# Exploring a nanobody interface with an AraC family regulator

The target was an AraC family transcriptional regulator from Paenibacillus illinoisensis.

Target sequence: MHVQEMTRFIHQNYDQKITLEEIASAGAVCRSRCCTLFNKYVGQTPNNYVTQYRLQKSCEMLKETQRSLSEIALACGFQSASYFSSIFRKQMGVVPQHYRKQAEE

Starting nanobody, numbered sequentially along the chain: QVQLQESGGGLVQPGGSLRLSCAASGSISGINWMGWYRQAPGKQREPVAISFVFDPPQYAEPVKGRFTISRDNAQNKVYLQMNSLKPEDTAVYYCWLTLFGADSNSWGQGTQVTVSS

Predicted structure:
């Protein structure tokens, strides 16, 4: 199914710069149809899906590793640690360091 | 926008259980995450349990194994089953929702959970 192939591509490549054209090509559809299919079957734009997936992976890395915010931002495909921290706070309501806060004991 | 209504808080003895519920209403479209945050007296609000789309839920370390988050996507409801409660769990618990493509979190009014002998 076209959408399944496009989401698989995002899941396998989220850590790199990806373009709408690349996502569409993974589904064997043009750009316009890629957007239509994402809206219909996912309820989001392809770009918002990528951002959502990158943030989800960053939450995992924040809890499971001791990587710096700069390392996590790069590992998740964000352009900078500053941008990562900003969008994380916007979407999660806490800064990444607070989210990471494991049991202090 | 999105309105969140919590219920299920209360007073319980250590070792007891509570189940929190949250219903979301309003303009909810696209992928969203839901979860629970809490704020103990004198502390900042902190995440407790987050329900993601593609990964298993994540829990704060002090609650792992004792709390379970679950979600009814059809009704836009999220639940927090809290077992083996400890005095340290005493806090106001807030339902939380975030929408992707929008610049906001939505928060409930909070429900008090008090664990005291």

All structures and outcomes here were computed by a structure prediction model, and none was measured.

## CDR2 and CDR3 around the target's Gln56 and Met92

The first mutant was V53P+G101A. The nanobody's Val53 made a backbone hydrogen bond to the target's Gln56, while Gly101 in CDR3 only grazed Asn48. The mutant ranked level with the starting design, which remained the baseline. Ala101 added no real contact and Pro53 lost the hydrogen bond, suggesting that this bond was dispensable.

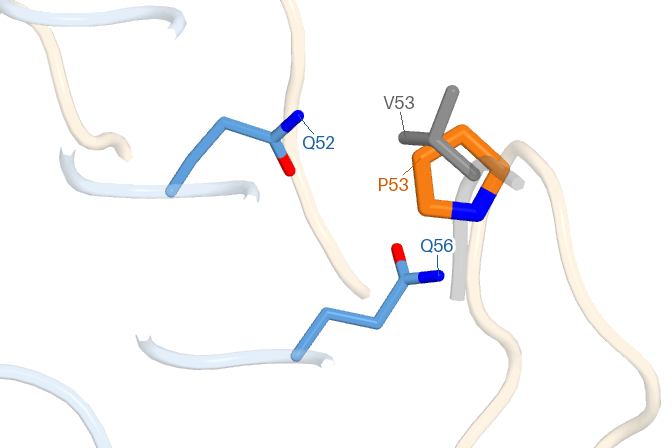
V53P near Gln52 and Gln56, with the old side chain gray, the new one orange and target residues blue. Throughout, dashed lines are the polar contacts of just the one model drawn; the text counts only contacts that most of the models share.

In I50F+W96Y, the CDR2 residue Ile50 had brushed the target's Tyr99, and Trp96 in CDR3 had packed against its Met92. Predicted binding was far weaker. The model could not place the nanobody reliably, so no new contacts could be read. Phenylalanine may have crowded its site, or tyrosine may have covered the methionine less well than tryptophan's broad ring.

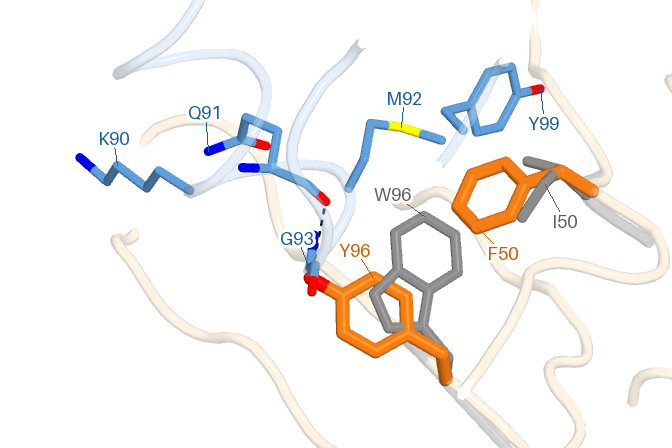
I50F+W96Y with target residues Gln91, Met92 and Tyr99.

W96Y+T98Q paired the same tryptophan swap with one at Thr98, which hydrogen-bonded to both the side chain and backbone of the target's Gln91. It scored far below the baseline, again without a dependable pose. The shared W96Y was a suspect, though it had not been tested alone.

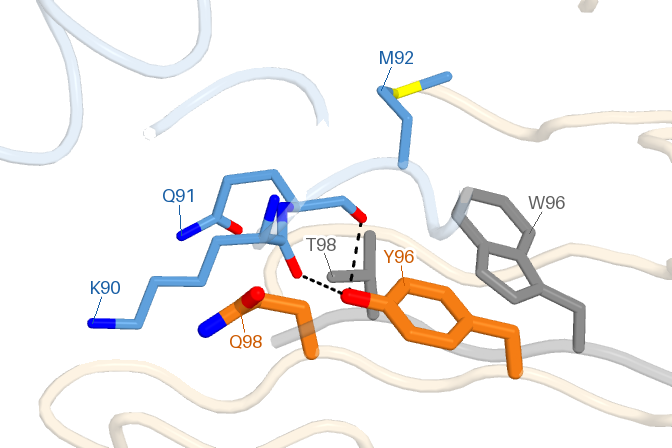
W96Y+T98Q beside the target's Lys90, Gln91 and Met92.

T98Q+S104W kept Trp96 and replaced Thr98 along with Ser104, which lightly touched the target's Lys90. It ranked much lower. Gln98 still bonded to Gln91 but lost the link to its backbone, and Trp104 found no steady partner. Glutamine may have been too long for a spot that threonine reached comfortably.

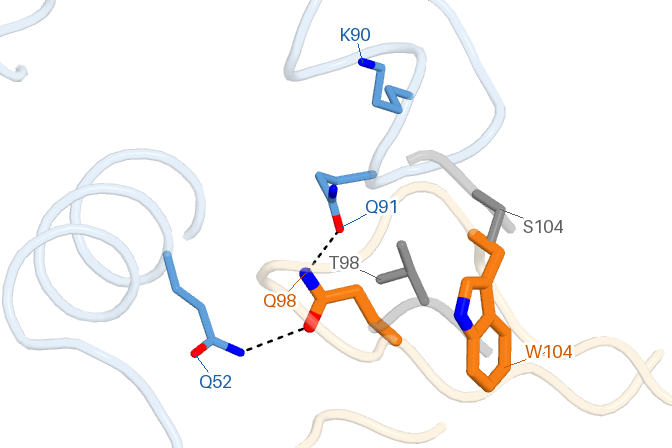
T98Q+S104W with the target's Gln52, Lys90 and Gln91.

## CDR1 and the patch around the target's Val42

I31L+F52I altered two hydrophobic contacts. Ile31 in CDR1 lay against the target's Val42, Gln44, Tyr49 and Gln52, and Phe52 in CDR2 against its Gln56 and Cys59. Predicted affinity was far lower, and the complex was too uncertain to interpret. Losing the flat ring at 52 seemed the more drastic change, though leucine could have contributed.

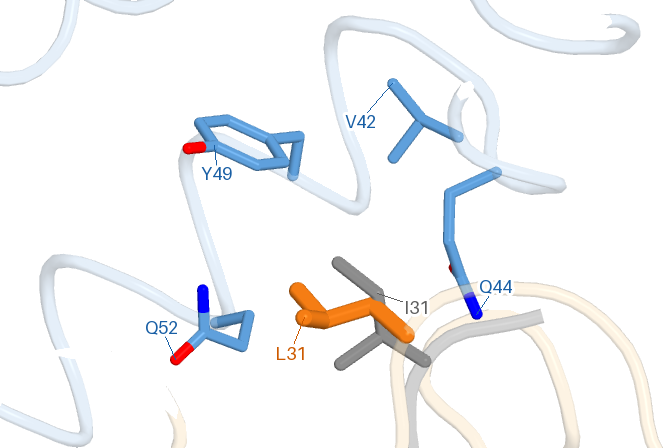
I31L among the target's Val42, Gln44, Tyr49 and Gln52.

I31S+L99I shrank the same CDR1 residue and reshaped Leu99, which only skimmed the target's Gln91. The mutant scored on a par with the baseline and was not kept. Ser31 still touched Gln44 and hydrogen-bonded to Gln52, while Ile99 stayed peripheral. The new bond may have offset the lost hydrophobic packing.

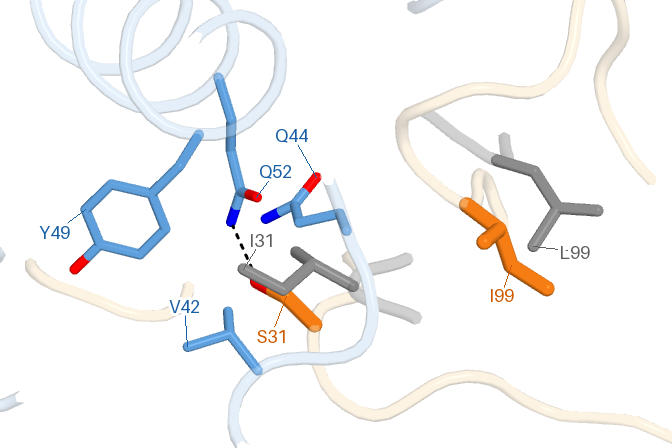
I31S+L99I with target residues Val42, Gln44, Tyr49 and Gln52.

I31F+D103N put a ring in place of Ile31 and neutralized Asp103, a CDR3 residue with no steady target contact. It outperformed the starting design in silico and became the baseline. Phe31 packed against the target's Val42 and Tyr49, and its backbone bonded to Gln52. Asn103 rested against Lys90 and hydrogen-bonded to Gln91, and the nanobody's Ser29 gained a bond to the backbone of Val42. A ring plausibly suited the hydrophobic patch, and an amide, unlike a carboxylate, can donate hydrogen bonds. Either swap could have driven the gain.

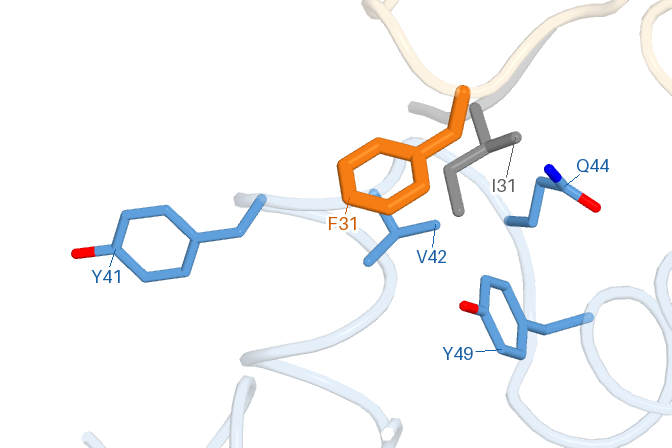
I31F near the target's Tyr41, Val42, Gln44 and Tyr49, with the two designs superimposed.

## The flanks of CDR2 and CDR3

V53L+Y59E changed two CDR2 residues. Val53 now only brushed the target's Gln52 and Gln56, and Tyr59 bonded through its backbone to Lys63. The mutant ranked far below the new baseline and had no trustworthy pose. Glutamate could make the same backbone bond, so the cost may have come from losing the tyrosine's support of the nanobody fold, or from Leu53.

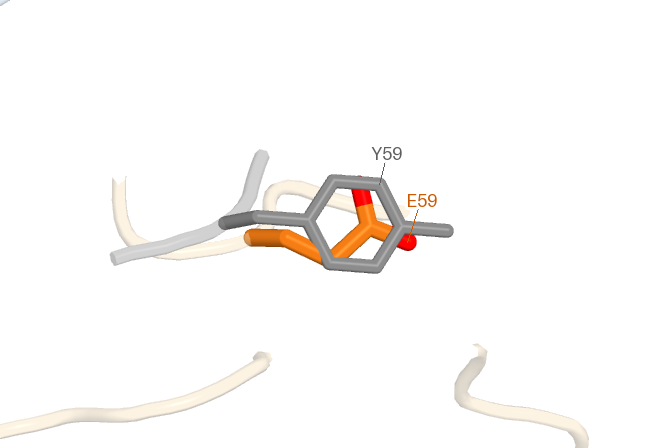
Y59E, with no target residue near enough to draw.

Y59K+W96N tried a positive charge in place of Tyr59 and removed Trp96, by now in only light contact with the target's Gln91 and Met92. Predicted binding was much weaker, with no settled arrangement of the chains. Both charges at 59 had now appeared in poor mutants, which hinted that the missing aromatic rings mattered more than electrostatics.

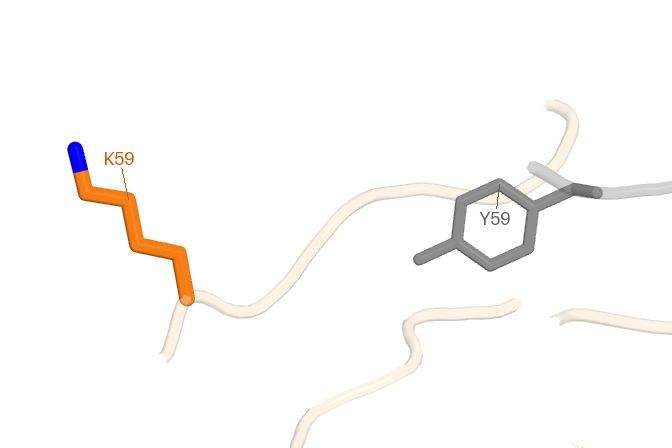
Y59K overlaid on the baseline pose, with no target residue in drawing range.

G101R+N105R placed arginines in CDR3, where Gly101 grazed the target's Asn48 and Asn105 bonded to the backbones of Lys90 and Gln91. It scored far below the baseline. Arg101 reached the target's Asn39 and Gly43, and Arg105 kept the Lys90 bond and touched Gly93. However, the nanobody's Tyr37 lost its packing against Met92, and its Gln58 lost a bond to Cys59. The long side chains may have gained peripheral contacts by unsettling central ones.

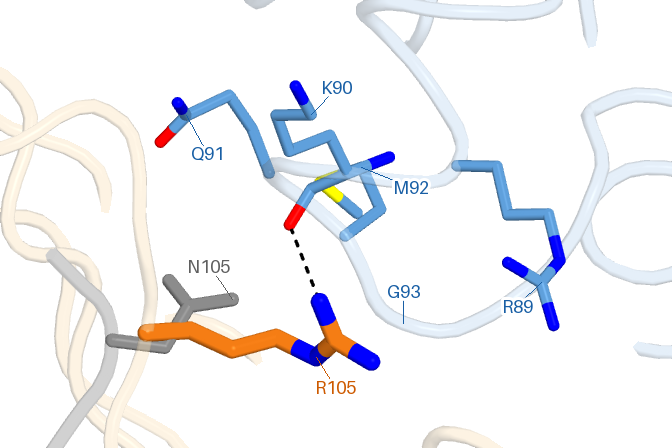
N105R beside the target's Lys90, Gln91, Met92 and Gly93.

D55E+L99F enlarged two residues. Asp55 hydrogen-bonded to the target's Gln56 and formed a salt bridge with Lys57, close to the like-charged Glu60. Leu99 just touched the target's Gln44. The mutant badly underperformed in silico. Glu55 kept the salt bridge and the awkward neighbor but lost the hydrogen bond, and Phe99 merely grazed Gln91. CDR1 also lost its bonds to Val42 and Gln52, so the extra bulk may have shifted the whole fit.

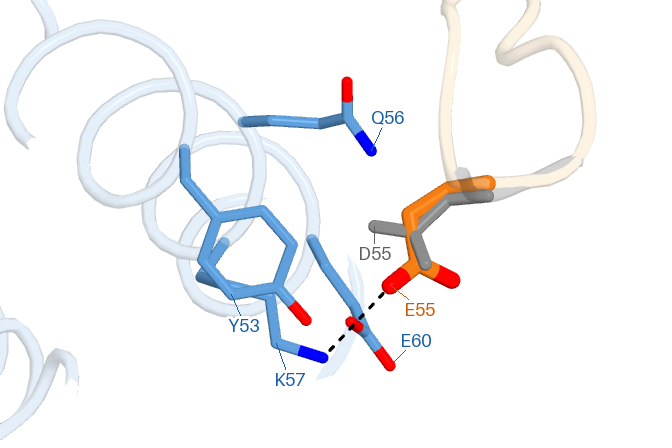
D55E among the target's Tyr53, Gln56, Lys57 and Glu60.

W33H+F54Q replaced two aromatics. Trp33 in CDR1 spanned the target's Gln52, Leu55, Gln56 and Met92 and hydrogen-bonded to Gln56, while Phe54 leaned on its His11. Predicted affinity dropped sharply, and no credible pose emerged. Histidine was probably too small and polar to cover Leu55 and Met92, although losing Phe54 may also have hurt.

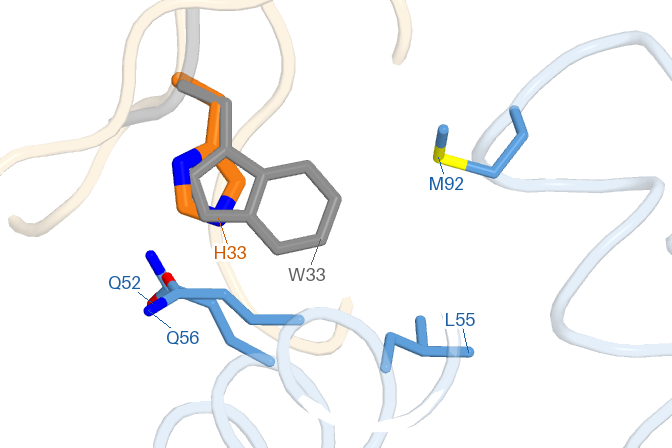
W33H overlaid on the baseline pose, with the target's Gln52, Leu55, Gln56 and Met92.

V53N+L99T made two marginal residues polar: Val53, near the target's Gln52 and Gln56, and Leu99, near its Gln44. The mutant ranked far lower. Neither new side chain made more than a glancing contact, and CDR1 lost bonds to Val42, Gln52 and Gln56. The swaps may have acted through loop shape, since their own contacts explained little.

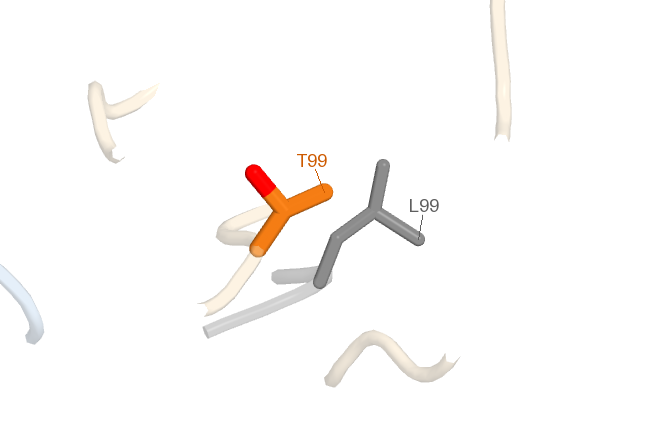
L99T, shown without target residues because none lay close enough.

## CDR1 revisited, with the CDR2 and CDR3 loops

F31G+V53I stripped the ring that packed against the target's Val42 and Tyr49, and slightly enlarged the lightly engaged Val53. Predicted binding was weaker. Gly31 kept the backbone bond to Gln52 but none of the packing, Ser29 lost its bond to Val42, and Ile53 remained marginal. The uncovered hydrophobic patch was the likeliest cause.

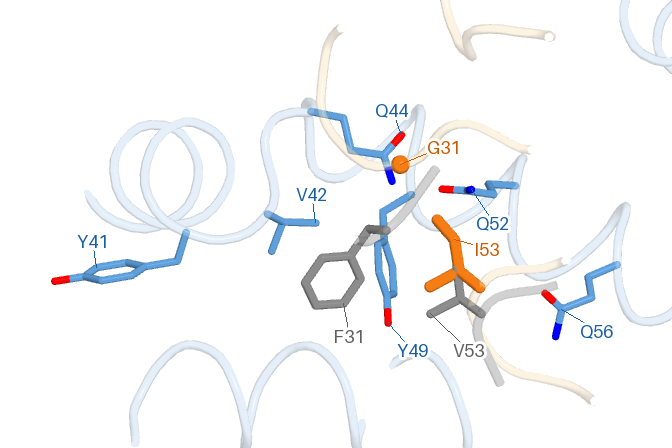
F31G+V53I with the target's Val42, Tyr49, Gln52 and Gln56.

F31Y+D55N added a hydroxyl to that ring and removed the charge from Asp55, the partner of the target's Gln56 and Lys57. It scored below the baseline. Tyr31 reproduced the phenylalanine's contacts. Asn55 bonded to the target's Glu60 but gave up the Gln56 bond and the Lys57 salt bridge. That trade may have been unfavorable, though a cost from the hydroxyl could not be excluded.

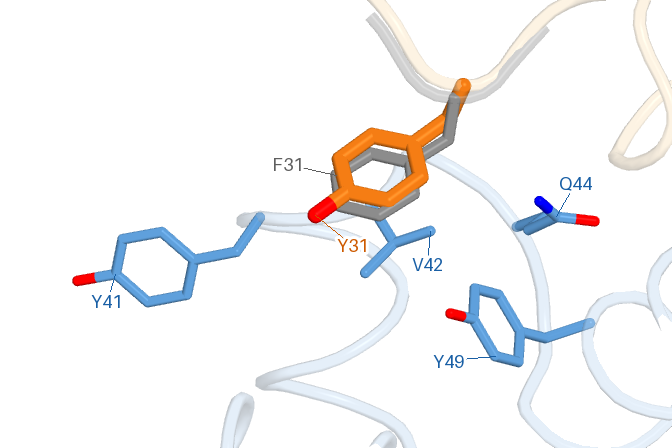
F31Y near the target's Tyr41, Val42, Gln44 and Tyr49.

F31W+F52N enlarged the ring facing the target's Val42 and Tyr49 and removed the one against Gln56 and Cys59. It ranked much lower, and the model found no convincing complex. This echoed I31L+F52I and pointed to a need for Phe52, but position 31 had changed both times too.

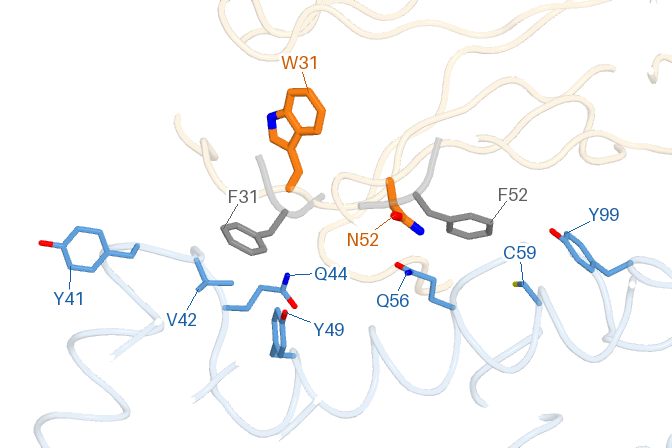
F31W+F52N overlaid on the baseline pose, with the target's Val42, Tyr49, Gln56 and Cys59.

In S29N+N103Y, Ser29 had packed against the target's Val42 and bonded to its backbone, while Asn103 had touched Lys90 and bonded to Gln91. The mutant underperformed in silico. Asn29 only brushed the target's Gly43, and Tyr103 lay across Ile87, Lys90 and Gln91 without the hydrogen bond. Broader packing apparently did not repay the lost polar contacts.

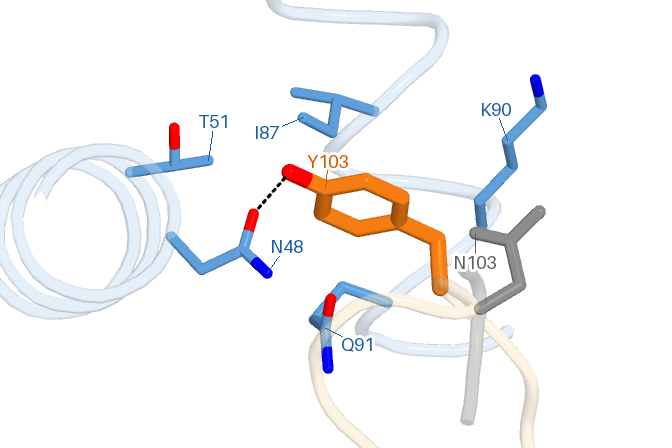
N103Y with the target's Ile87, Lys90 and Gln91.

V53L+N103D lengthened Val53, at the fringe of the target's Gln52 and Gln56, and returned Asn103, the partner of Lys90 and Gln91, to aspartate. Predicted affinity was far lower. Neither new residue held a steady contact, and Phe31 lost its hold on Tyr49 and Gln52. This fitted a preference for asparagine at 103, but Leu53 had also appeared in an earlier poor mutant.

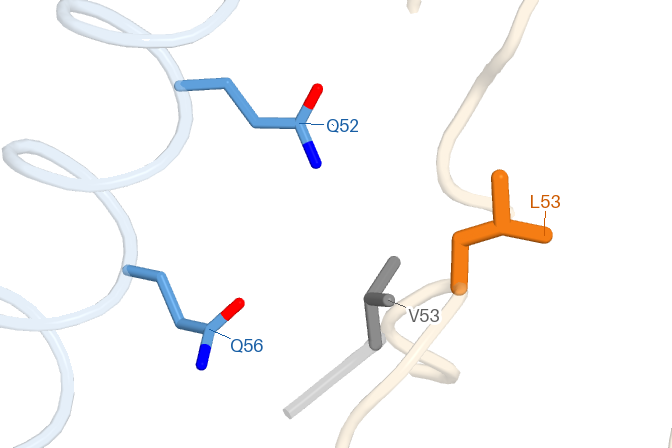
V53L near the target's Gln52 and Gln56.

V53P+S104T put proline at the same fringe position and added a methyl group to Ser104, which had no steady target contact. The mutant scored above the baseline and replaced it. Pro53 barely reached the target's Gln56 and Thr104 stayed out of steady contact. The nanobody's Leu99 gained packing against Gly43, while Trp33 lost its bond to Gln56. These contacts did not explain the gain. Both swaps may have stiffened their loops, though V53P had brought no net benefit alongside G101A in the starting design.

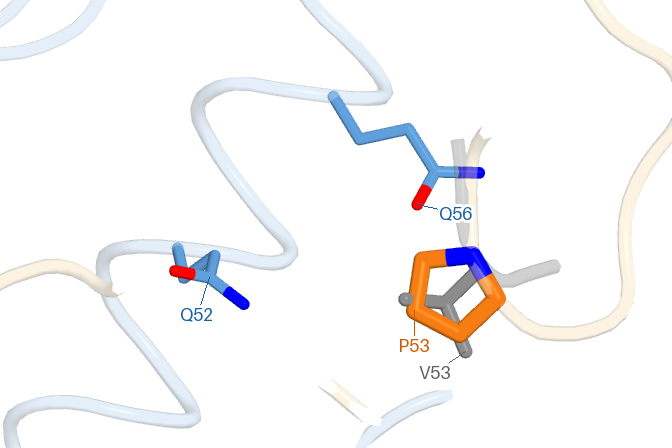
V53P beside the target's Gln52 and Gln56.

## The interface as a whole

That mutant was the best design overall. It carried I31F+V53P+D103N+S104T, ranked far above the start and had a confidently predicted interface.

Final sequence: QVQLQESGGGLVQPGGSLRLSCAASGSISGFNWMGWYRQAPGKQREPVAISFPFDPPQYAEPVKGRFTISRDNAQNKVYLQMNSLKPEDTAVYYCWLTLFGANTNSWGQGTQVTVSS

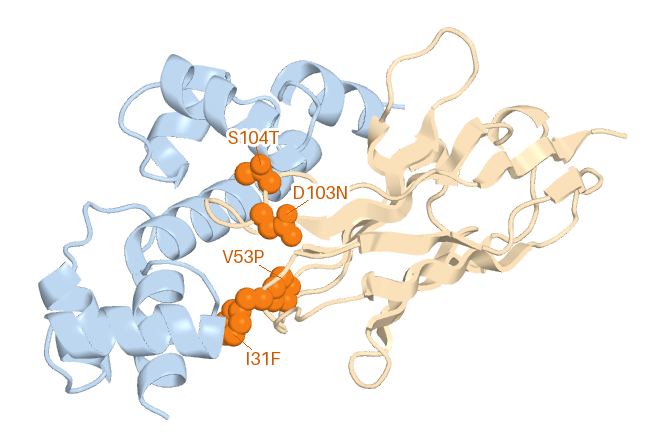
The final complex, with the target pale blue, the nanobody pale orange and side chains that differ from the start as orange spheres.

The predictions favored aromatic cover for the target's hydrophobic patches. In the final model, the nanobody's Phe31 covered Thr7, Val42 and Tyr49, its Trp33 and Phe100 shared the surface around Gln52, Leu55 and Gln91, and its Phe52 lay on Gln56 and Cys59. Trp33, Tyr37 and Ile50 met the target's Met92, while framework Pro47 packed against Val94, Tyr99 and Gln102.

Around that core, the predictions favored compact polar side chains: Ser29 for the backbone of the target's Val42, Asp55 for its Gln56, and Gln58 for its Tyr99. Asn103 and Thr98 also belonged to the higher-ranking designs, although neither was a prominent contact in the final model. Position 53 fared best as proline or valine, and 99 as leucine or isoleucine.

The changes to avoid, by these predictions, were replacing Trp33, Phe52, Tyr59 or Trp96, and adding arginines or other bulky residues to CDR3. Because every swap was tested with a partner, these were patterns across mutants and could not be pinned on single residues.